# Side-chain replacements in a minibinder against a mycobacterial MarR-type protein

A methionine on a helix of the target, an HTH marR-type domain-containing protein from Mycobacterium, lay where two helices of an 87-residue minibinder came together.

Target sequence: MADRNGYRSPQTPLGQALRIAWWSYVHRVDTDMEAAGFERRRFSMNYVFALYALPGPMTISQMGRQFGVSRQAASKLVAELRDRGYVQTAPSPTDQREKVVELTPKAMEYLAARQRAAAALDRAIQQRVGADGVEQLHLILDAVGEAARGAVEFDPANLYREPDLW

Starting binder sequence: MEELKEMVKKLETKEDYIEFIEALKKKAEEIKKTKTPFWIAYIEKKLAYLDEILNKVKTEKLSKKEYKFYKHSLKTILDNLEKIEKH

Here is the predicted structure of the unmutated complex.
């Protein structure tokens, strides 16, 4: 196992190395976001990124199908995001009992700040490992993903499940 | 951006919507010129959605409910573009 301060050994299992690197990256971004005055990140905020990626509004039912969760689970996530001001809802024009979900300006502020924090960290990483190092890291990460999935396509719904303790 | 905010409040006719959507698209293209790839990708998705709305307004007979929904969507896009522009 890697030590508590991270890993330095080439003998560290690759899965653990990836987990430590991912945790360290996300932790630094989260720390910078909190220092900038944003609330602590919650799992439901992954849906802010999912909604950012979509061309138009989705119904809560469509979000459930997209994310691989029940309509009830999707509704609870949307309600949390709405209560926190990240999304707003409106009746669907084709079914007034369905609601569509859209990002708010507050979500735009959050996404902008997170992009800046991530970009600053990416620059710090590049200063440490060089531009070639970053390029090789992207190639290696792509290869890791391809090897792990084999013929199985990545299911984006897994990005929106609450993470298990690994 | 102030002119667009006034235009969205006064949307009534098919022609109002066409004029507004075209103006909003031009503003979105302007904002895109100064943004990172992250925001460019977002704005391009919204431009595609604006084109879908524009096509429906031009080619279909929309109900009052559909116009009300699109007005809400257009206002949301405008508000979000304003926030992005300030960043």
């Amino acid at each position: 196992m890697a030590d508590r301060n991270g890993y330095r050994s080439p003998q560290t299992p690759l899965g653990q190395a990836l987990r430590i690197a991912w945790w360290s990256y996300v932790h630094r971004v989260d720390t910078d976001m909190e220092a900038a005055g944003f609330e602590r990140r919650r799992f439901s905020m992954n849906y802010v990124f999912a909604l950012y990626a979509l061309p138009g509004p989705m119904t809560i039912s469509q979000m459930g199908r997209q994310f691989g969760v029940s309509r009830q689970a999707a509704s609870k996530l949307v309600a949390e995001l709405r209560d926190r001001g990240y999304v707003q809802t409106a009746p669907s024009p084709t079914d007034q009992r369905e609601k569509v979900v859209e990002l708010t300006p507050k979500a735009m502020e959050y996404l902008a700040a997170r992009q800046r924090a991530a970009a600053a960290l990416d620059r710090a990483i590049q200063q440490r490992v060089g531009a070639d190092g970053v390029e090789q890291l992207h190639l290696i990460l792509d290869a890791v993903g391809e090897a792990a999935r084999g013929a199985v396509e990545f299911d984006p719904a897994n990005l929106y499940r609450e993470p298990d303790l690994w | 951006m102030e002119e667009l905010k006034e235009m969205v409040k006064k949307l009534e006719t098919k022609e109002d919507y066409i004029e507004f959507i075209e103006a909003l698209k031009k503003k979105a293209e302007e904002i895109k010129k100064t943004k990172t790839p992250f925001w460019i990708a977002y704005i391009e998705k919204k431009l595609a959605y604006l084109d879908e709305i524009l096509n429906k307004v031009k080619t279909e007979k929309l109900s009052k409910k559909e116009y009300k929904f699109y007005k809400h969507s257009l206002k949301t896009i405008l508000d979000n573009l304003e926030k992005i522009e300030k960043h």

From this residue, Met108, binder helix 3 extended across the target's Tyr52 and Leu54–Pro57 loop, while helix 4 crossed the target strands bearing Gln88 and Glu102. All structures and the effects of all replacements were inferred by computation, not measured.

## Candidate 1: W39H+T76F+H87K

The prediction for W39H+T76F+H87K was a loss in affinity relative to the starting design. Originally, the binder's Trp39 lay against target Met108, Leu111 and Ala112, while its Thr76 hydrogen-bonded to Gln88 and Glu102 and its His87 to Arg116. The candidate could not be placed reliably, and no single replacement could be blamed.

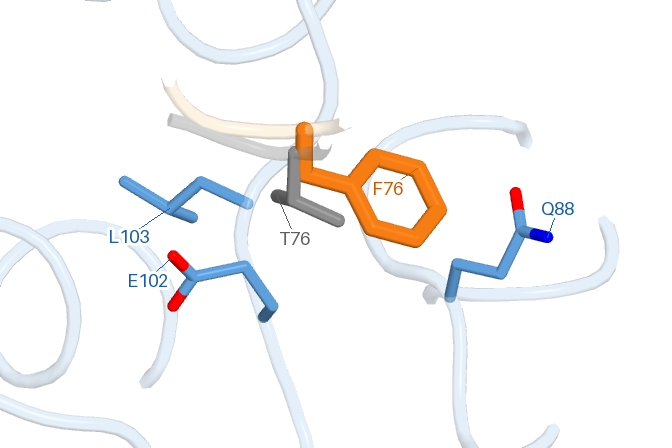
T76F is shown with the old side chain gray, the new one orange, and target Gln88, Glu102 and Leu103 blue. Each close-up shows one of several predicted models, with close polar atoms joined by dashes; the text counts only contacts that most of the models share.

## Candidate 2: H87R

The modelled affinity of H87R was far lower than that of the starting design. Binder His87 had touched target Ala112 and hydrogen-bonded to Arg116. Arginine may have been repelled by that positive neighbor, although no dependable structure was available to show this.

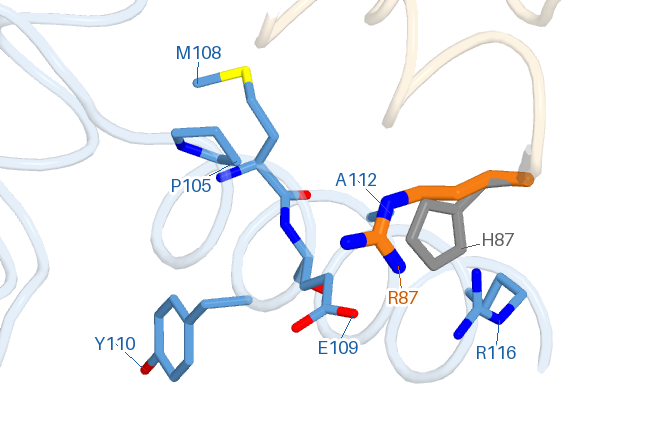
H87R is overlaid on the earlier pose near target Glu109, Ala112 and Arg116.

## Candidate 3: F69Y

For F69Y, predicted binding was stronger than that of the starting design. The ring, on binder helix 4, stayed against target Pro93 and Val100, left Pro57 and gained a hydrogen bond to Glu102. The hydroxyl plausibly suited this border between nonpolar and acidic surface. F69Y was carried forward.

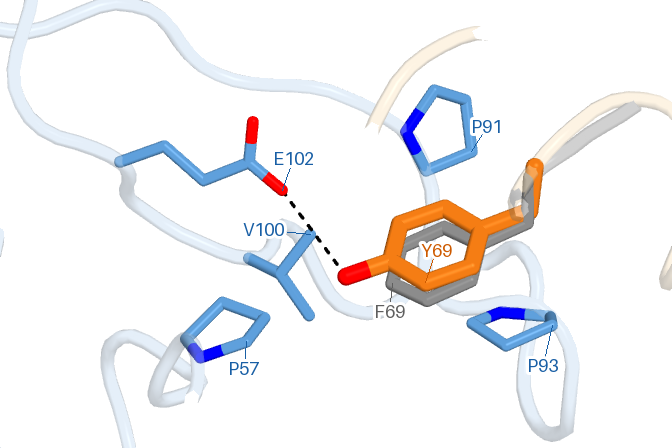
F69Y is shown with target Pro57, Pro93, Val100 and Glu102.

## Candidate 4: A41I+Y42F+N80S

A41I+Y42F+N80S was expected to weaken binding greatly compared with the best design so far. The binder's Ala41 had grazed target Tyr52, its Tyr42 had rested on Tyr52 and Met108, and its Asn80 had hydrogen-bonded to the Leu103 backbone. No convincing complex emerged, so added bulk, a missing hydroxyl and a shortened polar side chain all remained possible causes.

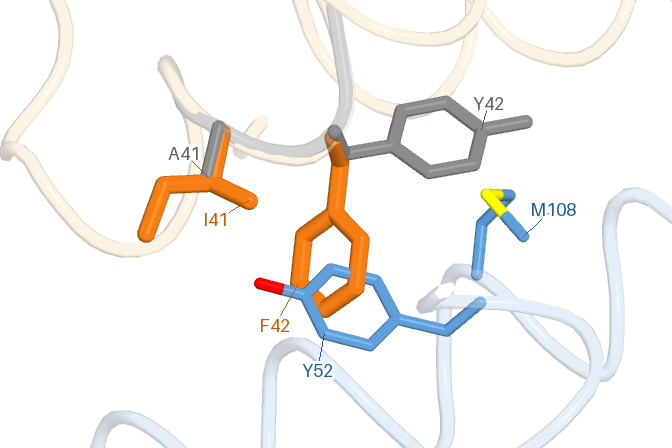
Y42F and A41I are overlaid on the earlier pose beside target Tyr52 and Met108.

## Candidate 5: K45R

The calculation pointed to a gain in affinity for K45R. Lys45, on binder helix 3, had lain against target Ala53, Leu54 and Pro55. Arginine contacted Tyr52, Ala53 and Pro55 and hydrogen-bonded to the Tyr52 and Ala53 backbone. Its guanidinium group probably suited the carbonyls exposed at the end of this target helix. K45R joined F69Y in the best design so far.

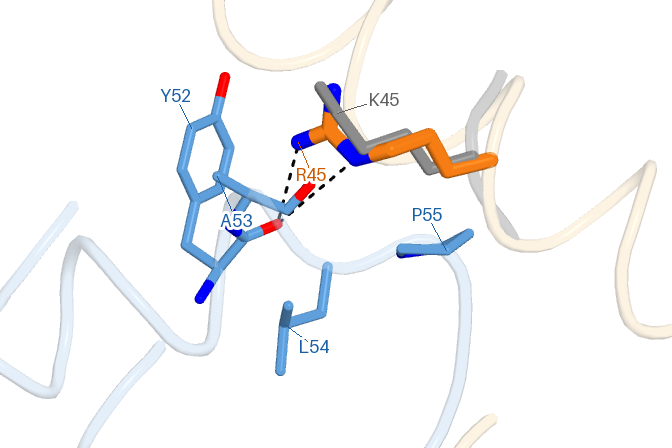
K45R is shown with target Tyr52, Ala53, Leu54 and Pro55.

## Candidate 6: F38L+W39F+H72R

Computed affinity for F38L+W39F+H72R was much lower, and its placement was uncertain. Binder Phe38 and Trp39 had together covered target Tyr52, Met108, Leu111, Ala112 and Gln115. Smaller side chains may have underfilled this largely nonpolar patch, but replacing binder His72, which had hydrogen-bonded to target Glu102, could also have contributed.

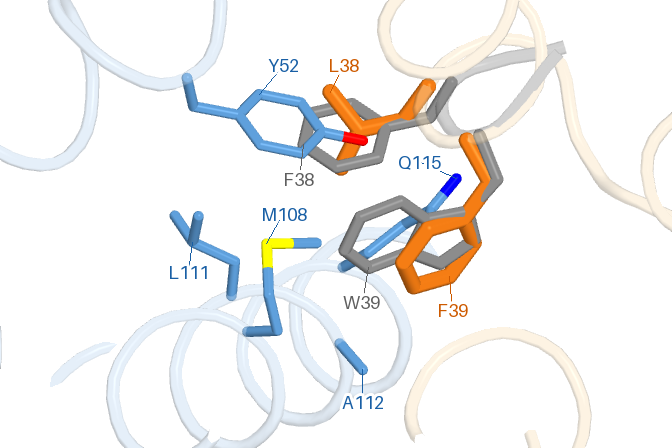
F38L and W39F are shown with target Tyr52, Met108, Leu111, Ala112 and Gln115.

## Candidate 7: K46L

With K46L, modelled binding was weaker than in the best design so far. Binder Lys46 had only brushed the target's Leu54–Gly56 stretch, and leucine found no consistent partner. Among other shifts, binder Arg45 lost its packing against target Tyr52. A nonpolar side chain may have been poorly matched to the loop's exposed backbone.

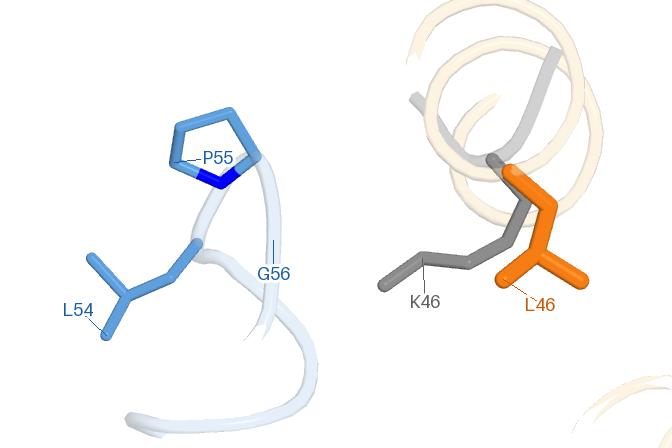
K46L is shown with target Leu54, Pro55 and Gly56.

## Candidate 8: T76A

T76A was expected to leave binding about as it was. Alanine gave up the hydrogen bonds from binder Thr76 to target Gln88 and Glu102, while binder Lys46 gained bonds to the target backbone at Leu54 and Pro55. Either these changes offset each other or the threonine contributed little. The candidate was not retained.

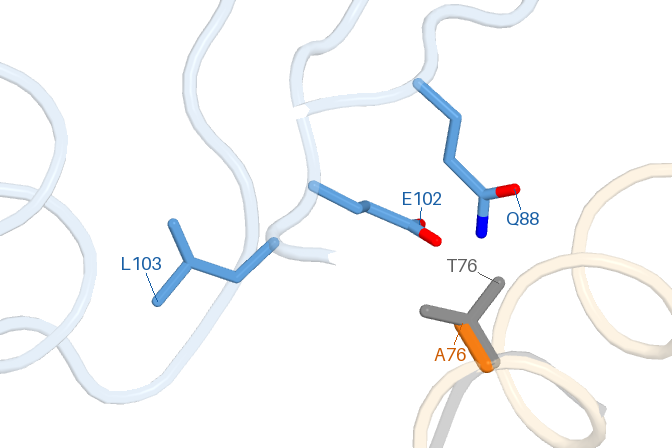
T76A is shown with target Gln88, Glu102 and Leu103.

## Candidate 9: K83R

The prediction for K83R was a loss in affinity. On binder helix 4, arginine kept the lysine's contacts with target Pro105, Met108 and Glu109, adding a hydrogen bond to the Pro105 backbone and a salt bridge with Glu109. These apparently favorable contacts did not explain the result.

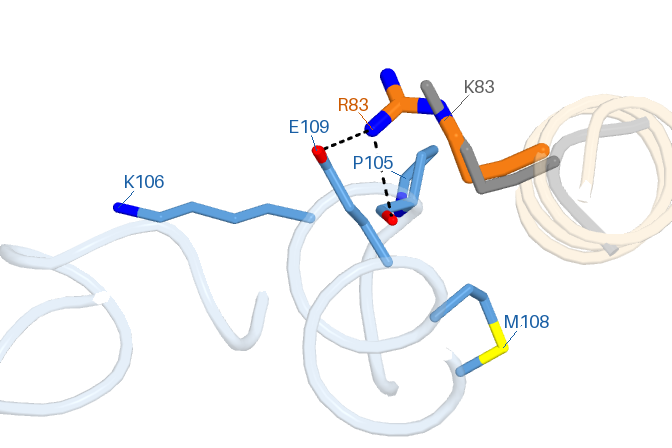
K83R is shown with target Pro105, Met108 and Glu109.

## Candidate 10: Y49T

The modelled affinity of Y49T fell far below that of the best design so far. Tyr49, on binder helix 3, had leaned on target Pro57. The candidate had no trustworthy placement, but threonine was perhaps too short to reach the proline, and its branched side chain is less suited to helices.

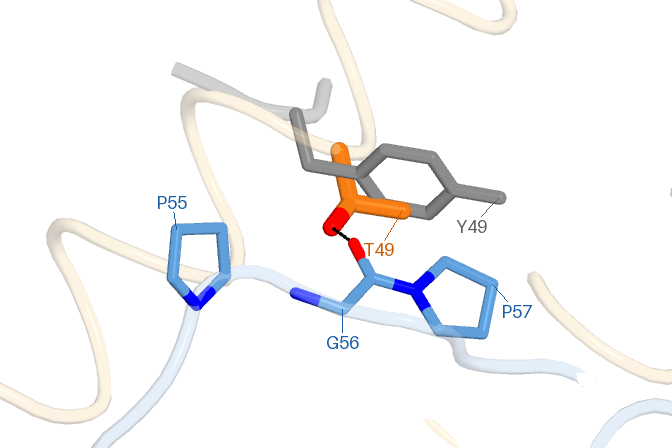
Y49T is shown with target Pro55, Gly56 and Pro57.

## Candidate 11: Y42M

For Y42M, predicted binding was far weaker, and the complex was poorly defined. Binder Tyr42 had bridged target Tyr52 and Met108. Flexible methionine presumably could not substitute for the flat ring, its hydroxyl, or both.

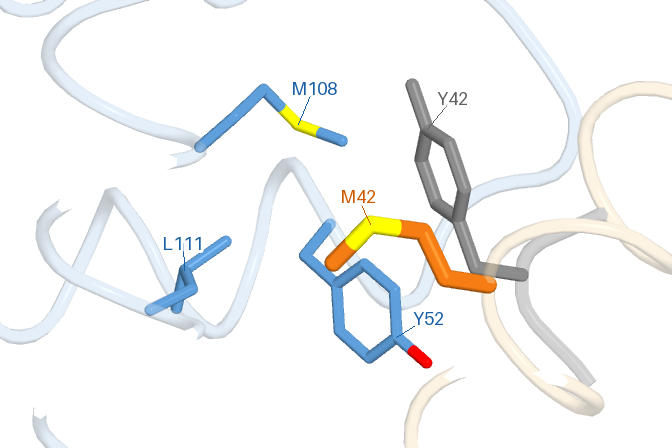
Y42M is shown with target Tyr52, Met108 and Leu111.

## Candidate 12: Y49R

Y49R was expected to make no real difference to binding. Like tyrosine, arginine rested against target Pro57. Taken with Y49T, this suggested that reach mattered more here than aromaticity. The binder kept Tyr49.

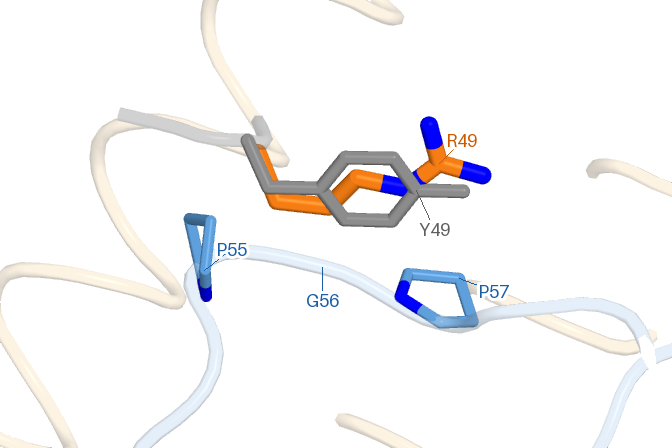
Y49R is shown with target Pro55, Gly56 and Pro57.

## Candidate 13: Y69F+T76A+I84V

The calculation indicated a gain in affinity for Y69F+T76A+I84V, all on helix 4. The binder's restored Phe69 stayed on target Pro93 and Val100 but lost Ala90 and the Glu102 hydrogen bond. Its Ala76 only skimmed target Gln88 and Glu102, and its Val84, like isoleucine, touched Met108. Elsewhere, binder Arg45 and Lys46 engaged the target loop more fully.

That shift had also accompanied T76A alone, without benefit, and I84V was never isolated, so the source of the gain remained unclear. All three replacements were carried forward.

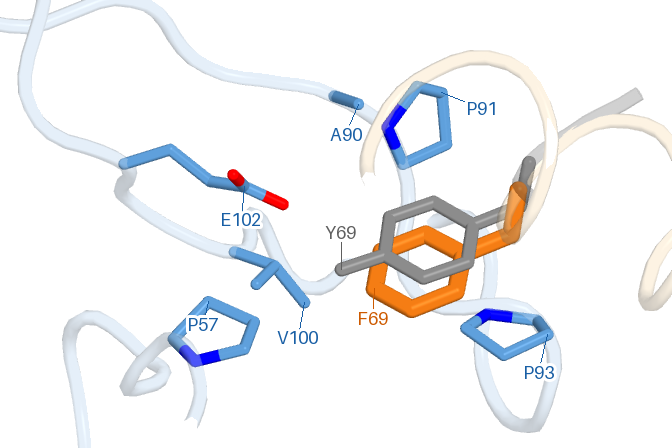
Y69F is shown with target Ala90, Pro93, Val100 and Glu102.

## Candidate 14: W39M+R45V+Y49F

Computed affinity for W39M+R45V+Y49F was far lower than for the best design so far, with no reliable placement. Valine could not reproduce the hydrogen bonds from binder Arg45 to target Tyr52 and Ala53. However, the binder also lost its indole over target Met108 and the hydroxyl of the ring on Pro57, leaving the causes entangled.

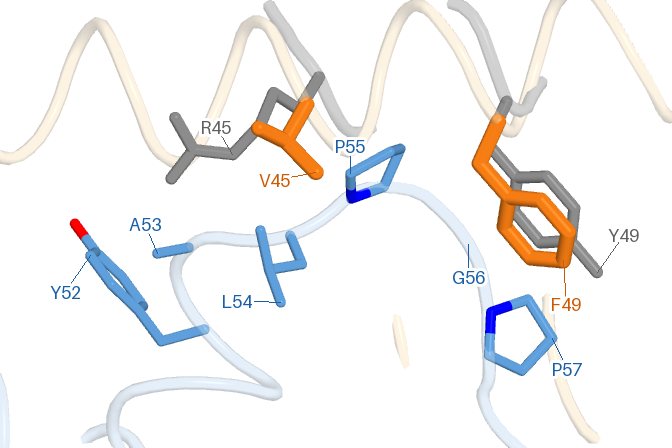
R45V and Y49F are shown with target Tyr52 through Pro57.

## Candidate 15: Y42D+K65R+D79P

With Y42D+K65R+D79P, predicted binding was much weaker, and no settled complex resulted. Aspartate put a charge where binder Tyr42 had met target Tyr52 and Met108, and proline may have distorted helix 4 where binder Asp79 had touched target Pro105. Binder Lys65 had scarcely reached target Pro93 and Gln96. The individual effects could not be separated.

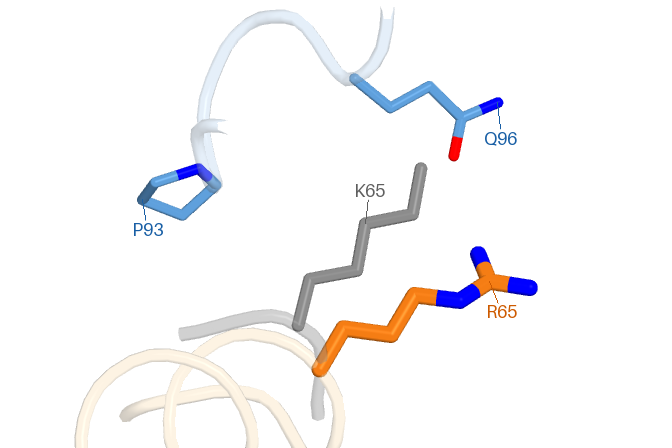
K65R is overlaid on the earlier pose near target Pro93 and Gln96.

## The final design and what the target favored

Candidate 13 was the best overall. It differed from the start by K45R+T76A+I84V and was predicted to bind far better, with a confidently modelled interface.

Final binder sequence: MEELKEMVKKLETKEDYIEFIEALKKKAEEIKKTKTPFWIAYIERKLAYLDEILNKVKTEKLSKKEYKFYKHSLKAILDNLEKVEKH

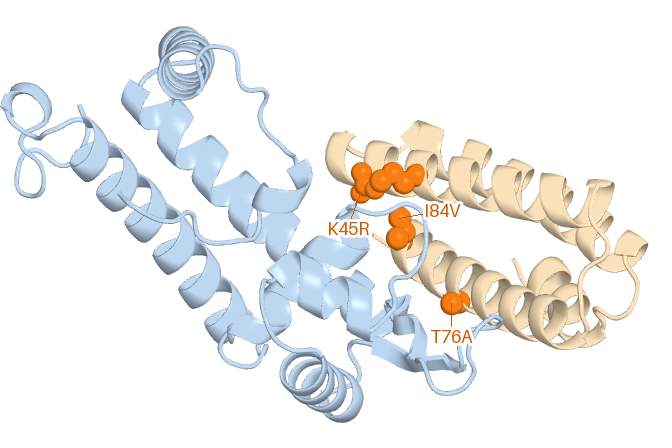
The final complex is shown with the target pale blue, the binder pale orange, and side chains differing from the start as orange spheres.

On binder helix 3, the predictions favored aromatic Phe38, Trp39 and Tyr42 over the target's Tyr52, Met108 and Leu111, although only position 42 was tested alone. Along the target's Tyr52–Pro57 stretch, they favored long hydrogen-bond donors, the binder's Arg45 and Lys46, and a far-reaching tyrosine or arginine at position 49.

On helix 4, the preferred designs placed a ring at position 69 against target Pro93 and Val100, and an aliphatic residue at 84 against Met108. Binder Ser73 and Asn80 supplied hydrogen bonds to target Glu102 and the Leu103 backbone, whereas position 76 could be small and nonpolar.

Taken singly, the choices that the predictions disfavored in the binder were methionine at 42, leucine at 46, threonine at 49, and arginine in place of Lys83 or His87.